Target, a DUF4258 domain-containing protein: MVMDSYLFVEKTYENLATSGIPPLAVTDVLYSTPTVRRHFGSSLQVAGQDRDGAWLAVALVEDDDDDTYTVTGARHLDDDEIDAITRIIEKEER

Starting nanobody binder, numbered sequentially: QVQLQESGGGLVQPGGSLRLSCAASGTLFNINAMGWYRQAPGKERELVASIGVFGFTKYAESVEGRFTISRDNVKNTLYLQMNSLKPEDTAMYYCRDKDTGSWGQGTQVTVSS

In silico complex, binder last:
Amino acid sequence: MVMDSYLFVEKTYENLATSGIPPLAVTDVLYSTPTVRRHFGSSLQVAGQDRDGAWLAVALVEDDDDDTYTVTGARHLDDDEIDAITRIIEKEER
Amino acid sequence: QVQLQESGGGLVQPGGSLRLSCAASGTLFNINAMGWYRQAPGKERELVASIGVFGFTKYAESVEGRFTISRDNVKNTLYLQMNSLKPEDTAMYYCRDKDTGSWGQGTQVTVSS
Repeated sequence: MVMDSYLFVEKTYENLATSGIPPLAVTDVLYSTPTVRRHFGSSLQVAGQDRDGAWLAVALVEDDDDDTYTVTGARHLDDDEIDAITRIIEKEER
Repeated sequence: QVQLQESGGGLVQPGGSLRLSCAASGTLFNINAMGWYRQAPGKERELVASIGVFGFTKYAESVEGRFTISRDNVKNTLYLQMNSLKPEDTAMYYCRDKDTGSWGQGTQVTVSS
């Protein structure tokens, strides 16, 4: 089974530090369920929760290799965004 | 350091249209929550429109259906298309990066016959 590969590069760690988000929280979101994922060209955005329940958005760009994405950064979602994402998740769960 | 620069304001007659632009630098533009705010003389600054993750938008009730927020992640530019302008829309319009708290300098919109 082929799985997505996520790369953390120096710029990733710089951006996460600026946002006050530990890299482990990003890993939690990327490998957790439920998540919402949306492509915008070569960009990917993923919304989900870390192990402490905090809602994050993770930004990624697709590398030349299929199924490989470089994490560019992350941020906390605001309340309106959480409401919208939660409604999407509840709909998909039935 | 995040820098935001608005443009596109001006004088327009009621019923007219304007398109505001906000050029951003030094930010994670494509993921950050961005917004347009306005301030009329003697009033507090109020949210006009915001755009967030996945392109979710929110509008003040007074502008819904007339204004459209959008962004161009290639140009790192936030837009506000303002149609059917009314004298009540007269204000200084500001771009904001809601995640960093940064503000632009503002661009004046004046709707007058």

All structures and binding effects here are computed rather than measured.

## Mutant 1

How would you describe the impact of the nanobody mutations p.Gly52Asp/p.Phe54Trp on binding?

Prediction: Strongly negative, most likely. The starting design remains the reference. In its CDR2 loop, Phe54 lies against target residues including Val36, Phe40 and Ile85, while Gly52 grazes the target's Glu81. The mutant cannot be placed reliably, so repulsion between Asp52 and Glu81 is only a guess.

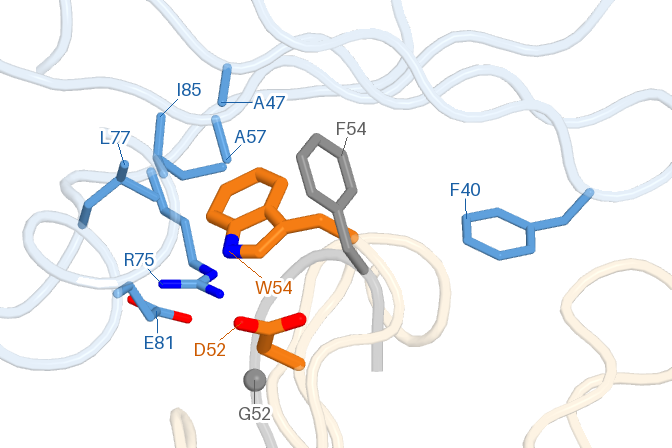
p.Gly52Asp/p.Phe54Trp, with old side chains gray, new ones orange, and target residues, including Phe40, Glu81 and Ile85, blue. These views use one predicted model apiece and draw its polar contacts as dashes; the text goes by what most predictions agree on, which may be fewer bonds.

## Mutant 2

Briefly: p.Val53Ile and binding?

Prediction: Improves it, and this becomes the reference. Isoleucine keeps valine's contacts with the target's Ala57, Leu77 and Glu81 and also reaches Ala47. Its extra carbon probably fills a largely nonpolar space more completely.

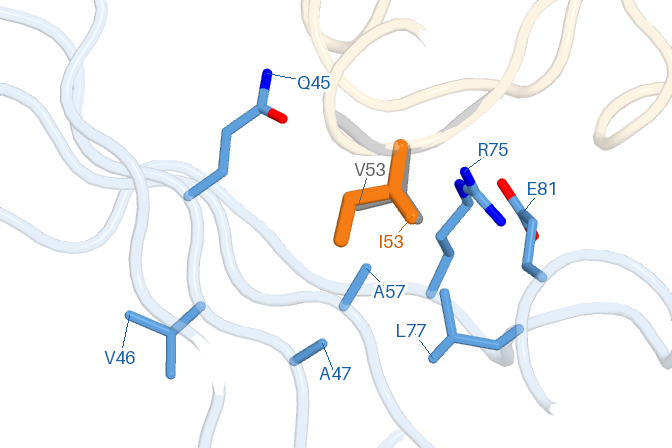
p.Val53Ile among target residues Ala47, Ala57, Leu77 and Glu81.

## Mutant 3

Does the p.Ile31Asp/p.Phe54Trp/p.Phe56Met mutant lose affinity for the target?

Prediction: Yes, a great deal. In the reference, CDR1's Ile31 rests on the target's Gln45, Ala59 and Ala74, and CDR2's Phe56 on its Ala84 and Ile85. Burying a charge at position 31 may be costly, but no dependable complex emerges to explain the loss.

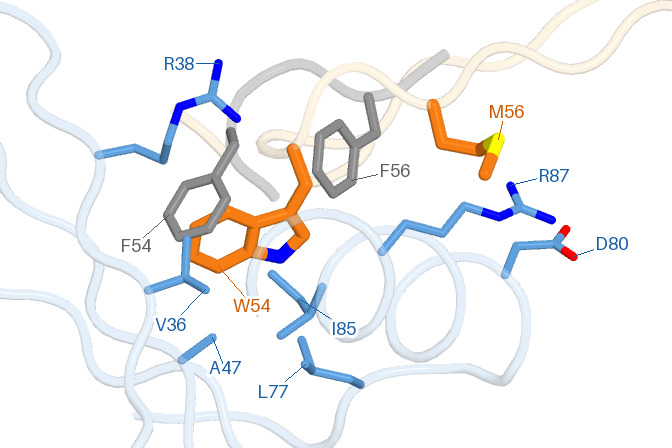
p.Phe54Trp/p.Phe56Met with target residues Val36, Arg38 and Ile85.

## Mutant 4

Does p.Thr27Ser/p.Phe56Asn favour or disfavour binding?

Prediction: It does neither, so the reference stands. The binder's Ser27 picks up the target's Thr72, while polar Asn56 gives up phenylalanine's packing against the target's helical Ala84 and Ile85. Neighbouring contacts also shift, and gains may offset losses.

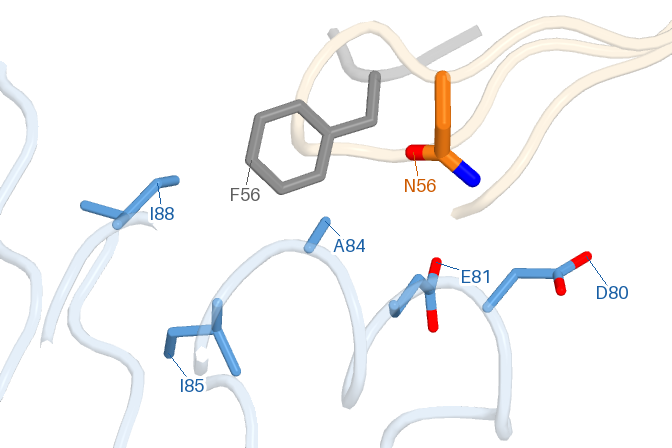
p.Phe56Asn with target residues Asp80, Glu81, Ala84 and Ile85.

## Mutant 5

How would you describe the impact of p.Asn30Asp/p.Gly55Asp/p.Asp99Asn on binding?

Prediction: Positive, most likely, and all three mutations carry forward. Binder residue 30 keeps its backbone hydrogen bond to the target's Gln45, and the new Asp55 brushes the target's Phe40. In CDR3, residue 99 trades a salt bridge with the target's Arg75 for a hydrogen bond. These contacts do not readily explain the gain.

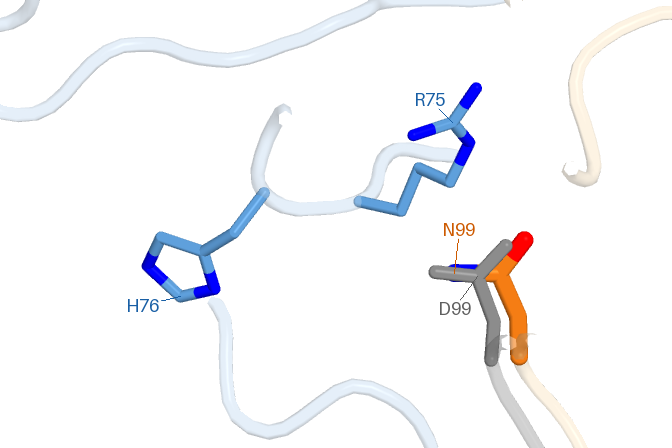
p.Asp99Asn beside target residues Arg75 and His76.

## Mutant 6

Briefly: p.Asp30Tyr/p.Phe54Thr and binding?

Prediction: Impairs it severely. The new Tyr30 adds hydrogen bonds to the target's Thr72 and Leu60 backbone, but Thr54 loses packing with the target's Gln45, Ala47 and Ile85. Threonine is probably too small to stand in for the ring.

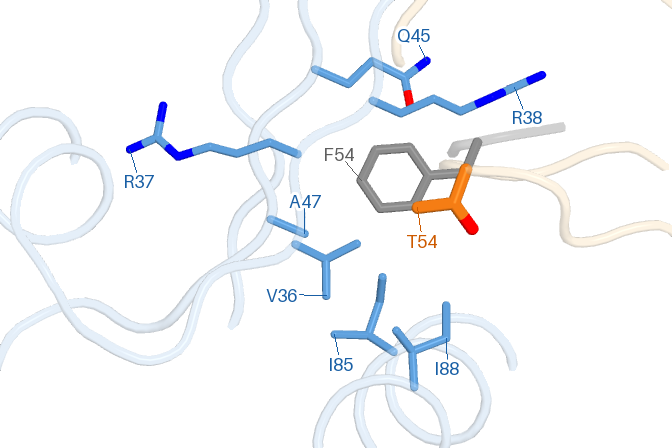
p.Phe54Thr among target residues Val36, Arg38, Ala47 and Ile85.

## Mutant 7

Does the p.Ala33Trp/p.Phe56Ile/p.Lys58Arg mutant lose affinity?

Prediction: No, affinity is preserved, and the reference stays. The binder's Trp33 hydrogen-bonds to the target's Asp78 and Glu81. However, Ile56 only skims the target helix, and Arg58 lacks lysine's salt bridge to the target's Asp80, so the changes plausibly cancel.

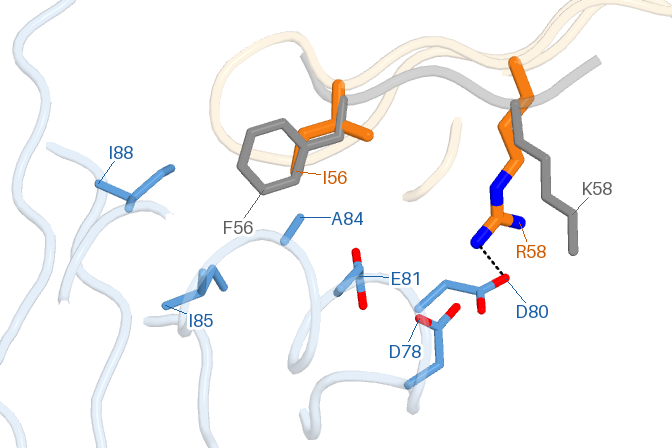
p.Phe56Ile/p.Lys58Arg with target residues Asp80, Ala84 and Ile85.

## Mutant 8

Does p.Ile53Val/p.Phe54Leu/p.Asp55Gly favour or disfavour binding?

Prediction: It disfavours binding. Binder positions 53 and 54 both lose the target's Ala47, and 54 also loses its Ile85, while 55 remains peripheral. Shrinking two adjacent hydrophobic side chains probably leaves this patch underfilled.

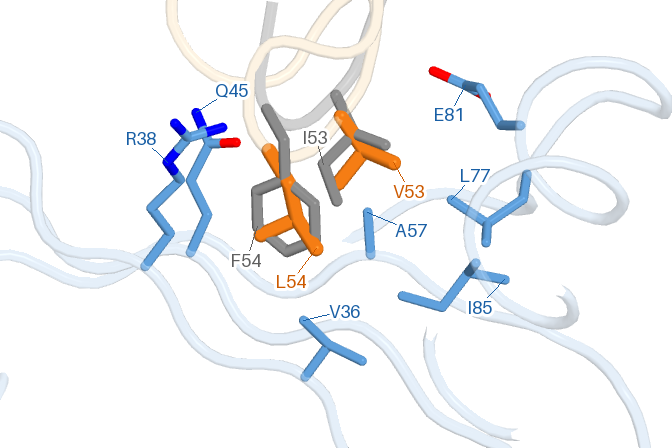
p.Ile53Val/p.Phe54Leu with target residues Val36, Ala57, Leu77 and Ile85.

## Mutant 9

How would you describe the impact of p.Asp30Leu/p.Ile53Ala/p.Asn99Asp on binding?

Prediction: Negative, most likely. The binder's Ala53 keeps its backbone hydrogen bond but sheds all packing with the target's Ala47, Ala57, Leu77 and Glu81. That seems to outweigh Leu30's new packing and Asp99's restored salt bridge to the target's Arg75.

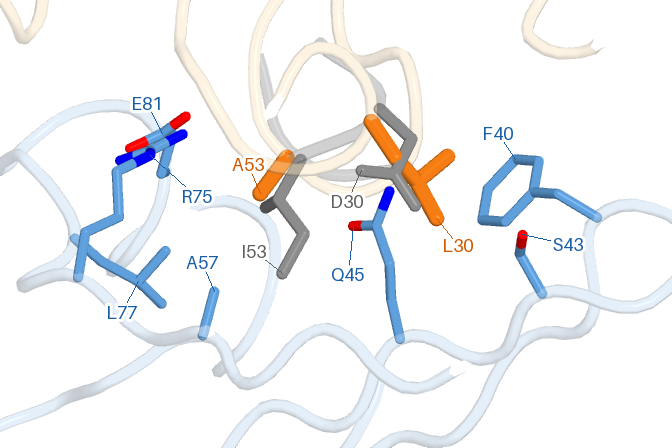
p.Asp30Leu/p.Ile53Ala with target residues Ser43, Gln45, Ala57 and Leu77.

## Mutant 10

Briefly: p.Ile31Thr/p.Gly52Trp and binding?

Prediction: Impairs it. The smaller, more polar Thr31 loses the target's Ala74. Trp52 meets the target's Asp80 and Glu81, but the binder's Ile53 and Phe56 both lose packing, so its bulk may displace its neighbours.

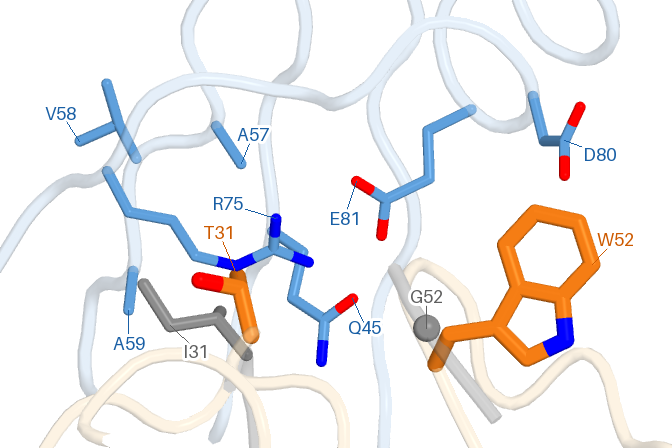
p.Ile31Thr/p.Gly52Trp with target residues Gln45, Ala59, Asp80 and Glu81.

## Mutant 11

Does the p.Asp30Tyr/p.Phe54Tyr mutant lose affinity?

Prediction: Yes, affinity is lost. Tyr30 hydrogen-bonds to the target's Thr72, and Tyr54 to the target backbone at Val36 and Gln45. Yet binder positions 53 and 54 both leave the target's Ala47, suggesting that accommodating a hydroxyl disturbs the nonpolar fit.

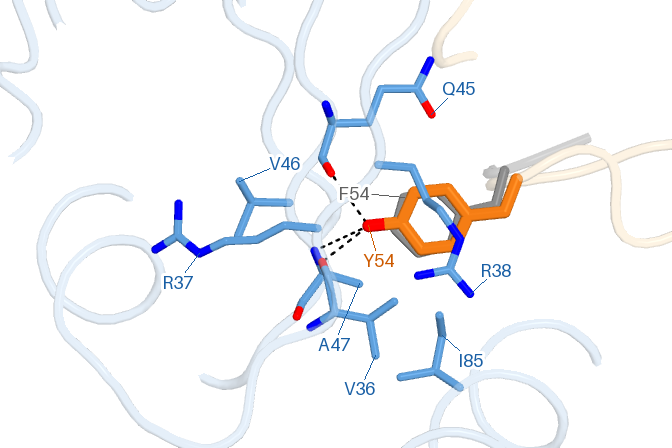
p.Phe54Tyr among target residues Val36, Gln45, Ala47 and Ile85.

## Mutant 12

Does p.Ile31Leu/p.Asn32Leu/p.Ile53Tyr favour or disfavour binding?

Prediction: It does neither, and is not kept. The binder's Leu31 still covers the target's Ala59 and Ala74, and position 32 remains marginal. Tyr53 hydrogen-bonds to the target backbone at Val58 and Ala59, perhaps balancing the backbone bond that the binder's Phe54 loses.

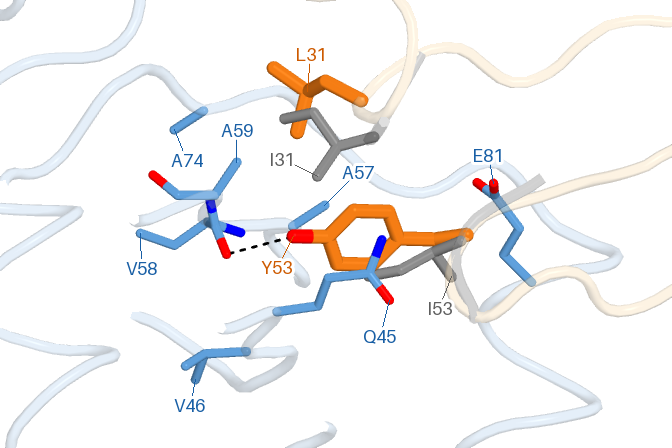
p.Ile31Leu/p.Ile53Tyr with target residues Ala57, Val58, Ala59 and Ala74.

## Mutant 13

How would you describe the impact of p.Ala33Ile/p.Gly52Ala on binding?

Prediction: Strongly positive, most likely, making this the reference. Before mutation, both binder positions scarcely reach the target's Arg75 and Glu81. Now Ile33 rests against both, and Ala52 against Glu81. Modest nonpolar additions probably close a gap along these charged residues' carbon chains, though neither mutation is tested alone.

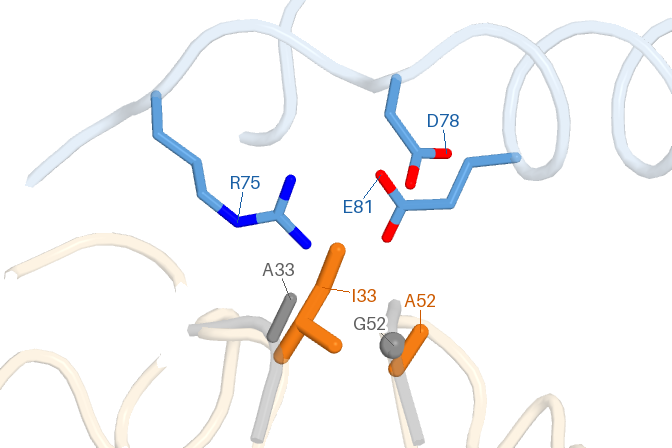
p.Ala33Ile/p.Gly52Ala beside target residues Arg75, Asp78 and Glu81.

## Mutant 14

Briefly: p.Ile33Thr/p.Phe54Leu/p.Asp55Gly and binding?

Prediction: Impairs it greatly. Thr33 exchanges packing against the target's Arg75 and Glu81 for a hydrogen bond to Glu81. Leu54 misses the target's Val46 and Ala47, and Gly55 hardly reaches its Phe40. The polar contact apparently cannot repay the lost packing.

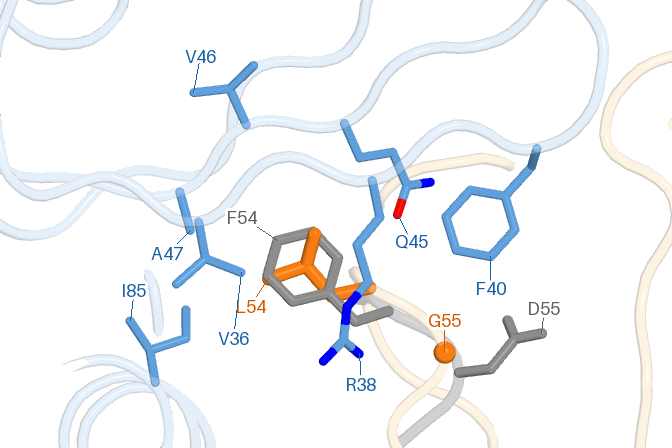
p.Phe54Leu/p.Asp55Gly with target residues Phe40, Val46 and Ala47.

## Mutant 15

Does the p.Ile31Met/p.Asn99Gly mutant lose affinity?

Prediction: Yes, by a wide margin. Met31 shifts from the target's Gln45 and Val58 towards its Gly73 and Arg75, while Gly99 has no side chain to lay against Arg75. Either a poorer fit or added flexibility could contribute.

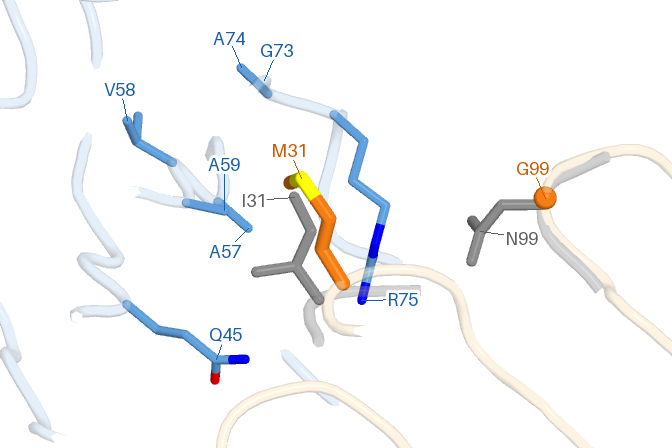
p.Ile31Met/p.Asn99Gly with target residues Gln45, Val58, Gly73 and Arg75.

## Mutant 16

Does p.Leu28Val/p.Phe54Trp/p.Asp55Asn favour or disfavour binding?

Prediction: It disfavours binding. Binder positions 28 and 55 retain their contacts, and Trp54 extends to the target's Phe40 and Ile88. However, the binder's Phe56 loses the target's Ile85 and Ile88, so the larger ring may gain ground at its neighbour's expense.

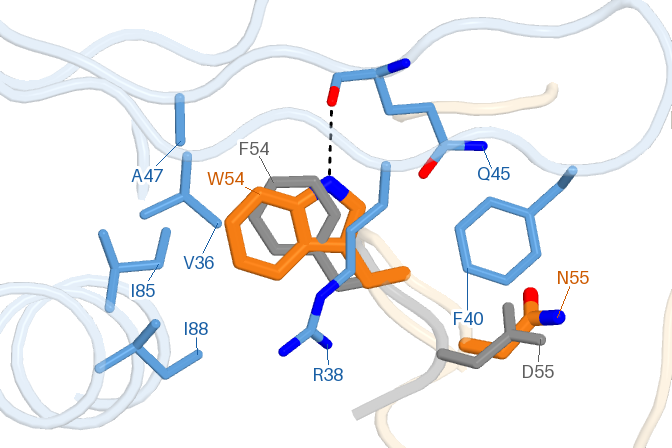
p.Phe54Trp/p.Asp55Asn with target residues Phe40, Ile85 and Ile88.

## Mutant 17

How would you describe the impact of p.Asp30Asn/p.Asn32Leu/p.Ile33Glu on binding?

Prediction: Strongly negative, most likely. Contacts at binder positions 30 and 32 are unchanged. Glu33, however, forfeits isoleucine's packing and brings a negative charge close to the target's Asp78 and Glu81, making repulsion a likely cause.

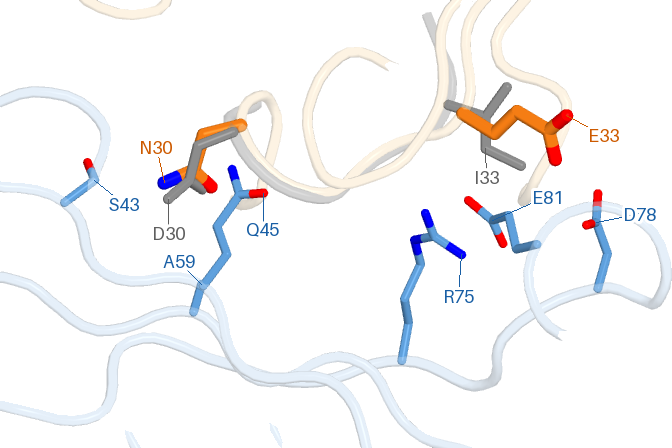
p.Asp30Asn/p.Ile33Glu with target residues Gln45, Arg75, Asp78 and Glu81.

## Mutant 18

Briefly: p.Ile31Asn/p.Ile53Ser/p.Phe54His and binding?

Prediction: Impairs it severely. In the reference, these side chains cover the target's nonpolar surface, including Val36, Ala57, Leu77 and Ile85. Making them all polar presumably dismantles the interface core, although no trustworthy bound structure is available to show it.

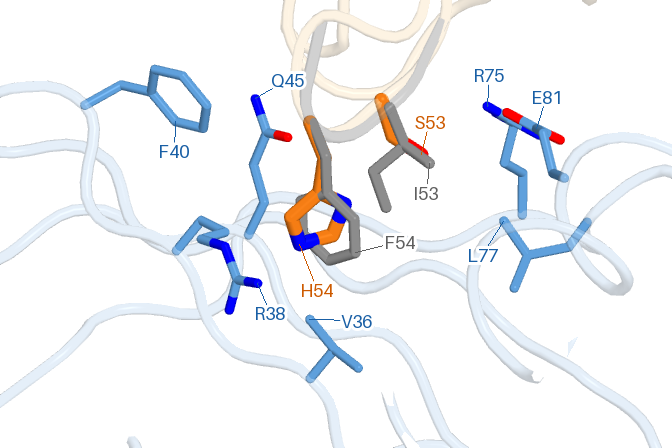
p.Ile53Ser/p.Phe54His overlaid on the reference pose, with target residues Val36, Gln45 and Leu77.

## Mutant 19

Does the p.Asp30Gln mutant lose affinity?

Prediction: No, affinity is preserved, and the reference stands. Gln30 keeps the backbone bond to the target's Gln45 and adds hydrogen bonds to its Ser43 and Leu60. These may merely replace bonds to water.

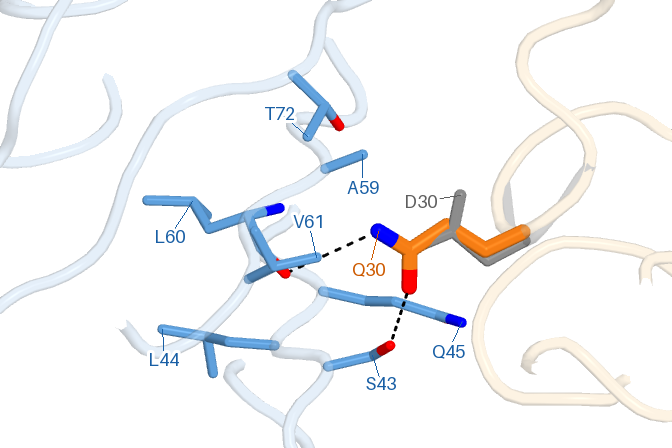
p.Asp30Gln with target residues Ser43, Gln45, Ala59 and Leu60.

## What the target asks for

The best design is mutant 13, predicted to bind far better than the start. It carries p.Asn30Asp/p.Ala33Ile/p.Gly52Ala/p.Val53Ile/p.Gly55Asp/p.Asp99Asn.

Final sequence: QVQLQESGGGLVQPGGSLRLSCAASGTLFDINIMGWYRQAPGKERELVASIAIFDFTKYAESVEGRFTISRDNVKNTLYLQMNSLKPEDTAMYYCRDKNTGSWGQGTQVTVSS

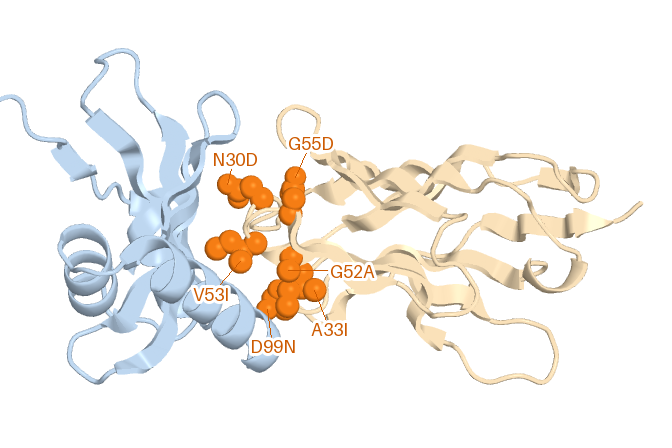
The final complex, with the target pale blue, the binder pale orange, and side chains that differ from the start as orange spheres.

The predictions favour a hydrophobic core of binder residues Ile31, Ile53 and Phe54, anchored by backbone hydrogen bonds to the target's Arg75, Glu81 and Gln45, respectively. Every mutant replacing Phe54 fares worse, though always alongside other mutations. Leu31 and Tyr53 are tolerated together.

Beside this core, the predictions favour the binder's Ile33 and Ala52 as a pair against the target's Arg75 and Glu81 patch. At the rim, the binder's Phe56 covers the target helix, Lys58 and Lys98 pair with the target's Asp80 and Asp78, and Asn99 leans on its Arg75. Binder position 30 bonds through its backbone and accepts aspartate or glutamine.

The predictions argue against shrinking the core or replacing it with small polar residues, placing acids at binder positions 33 or 52 near the target's Glu81, and giving up close nonpolar packing just to add hydrogen bonds.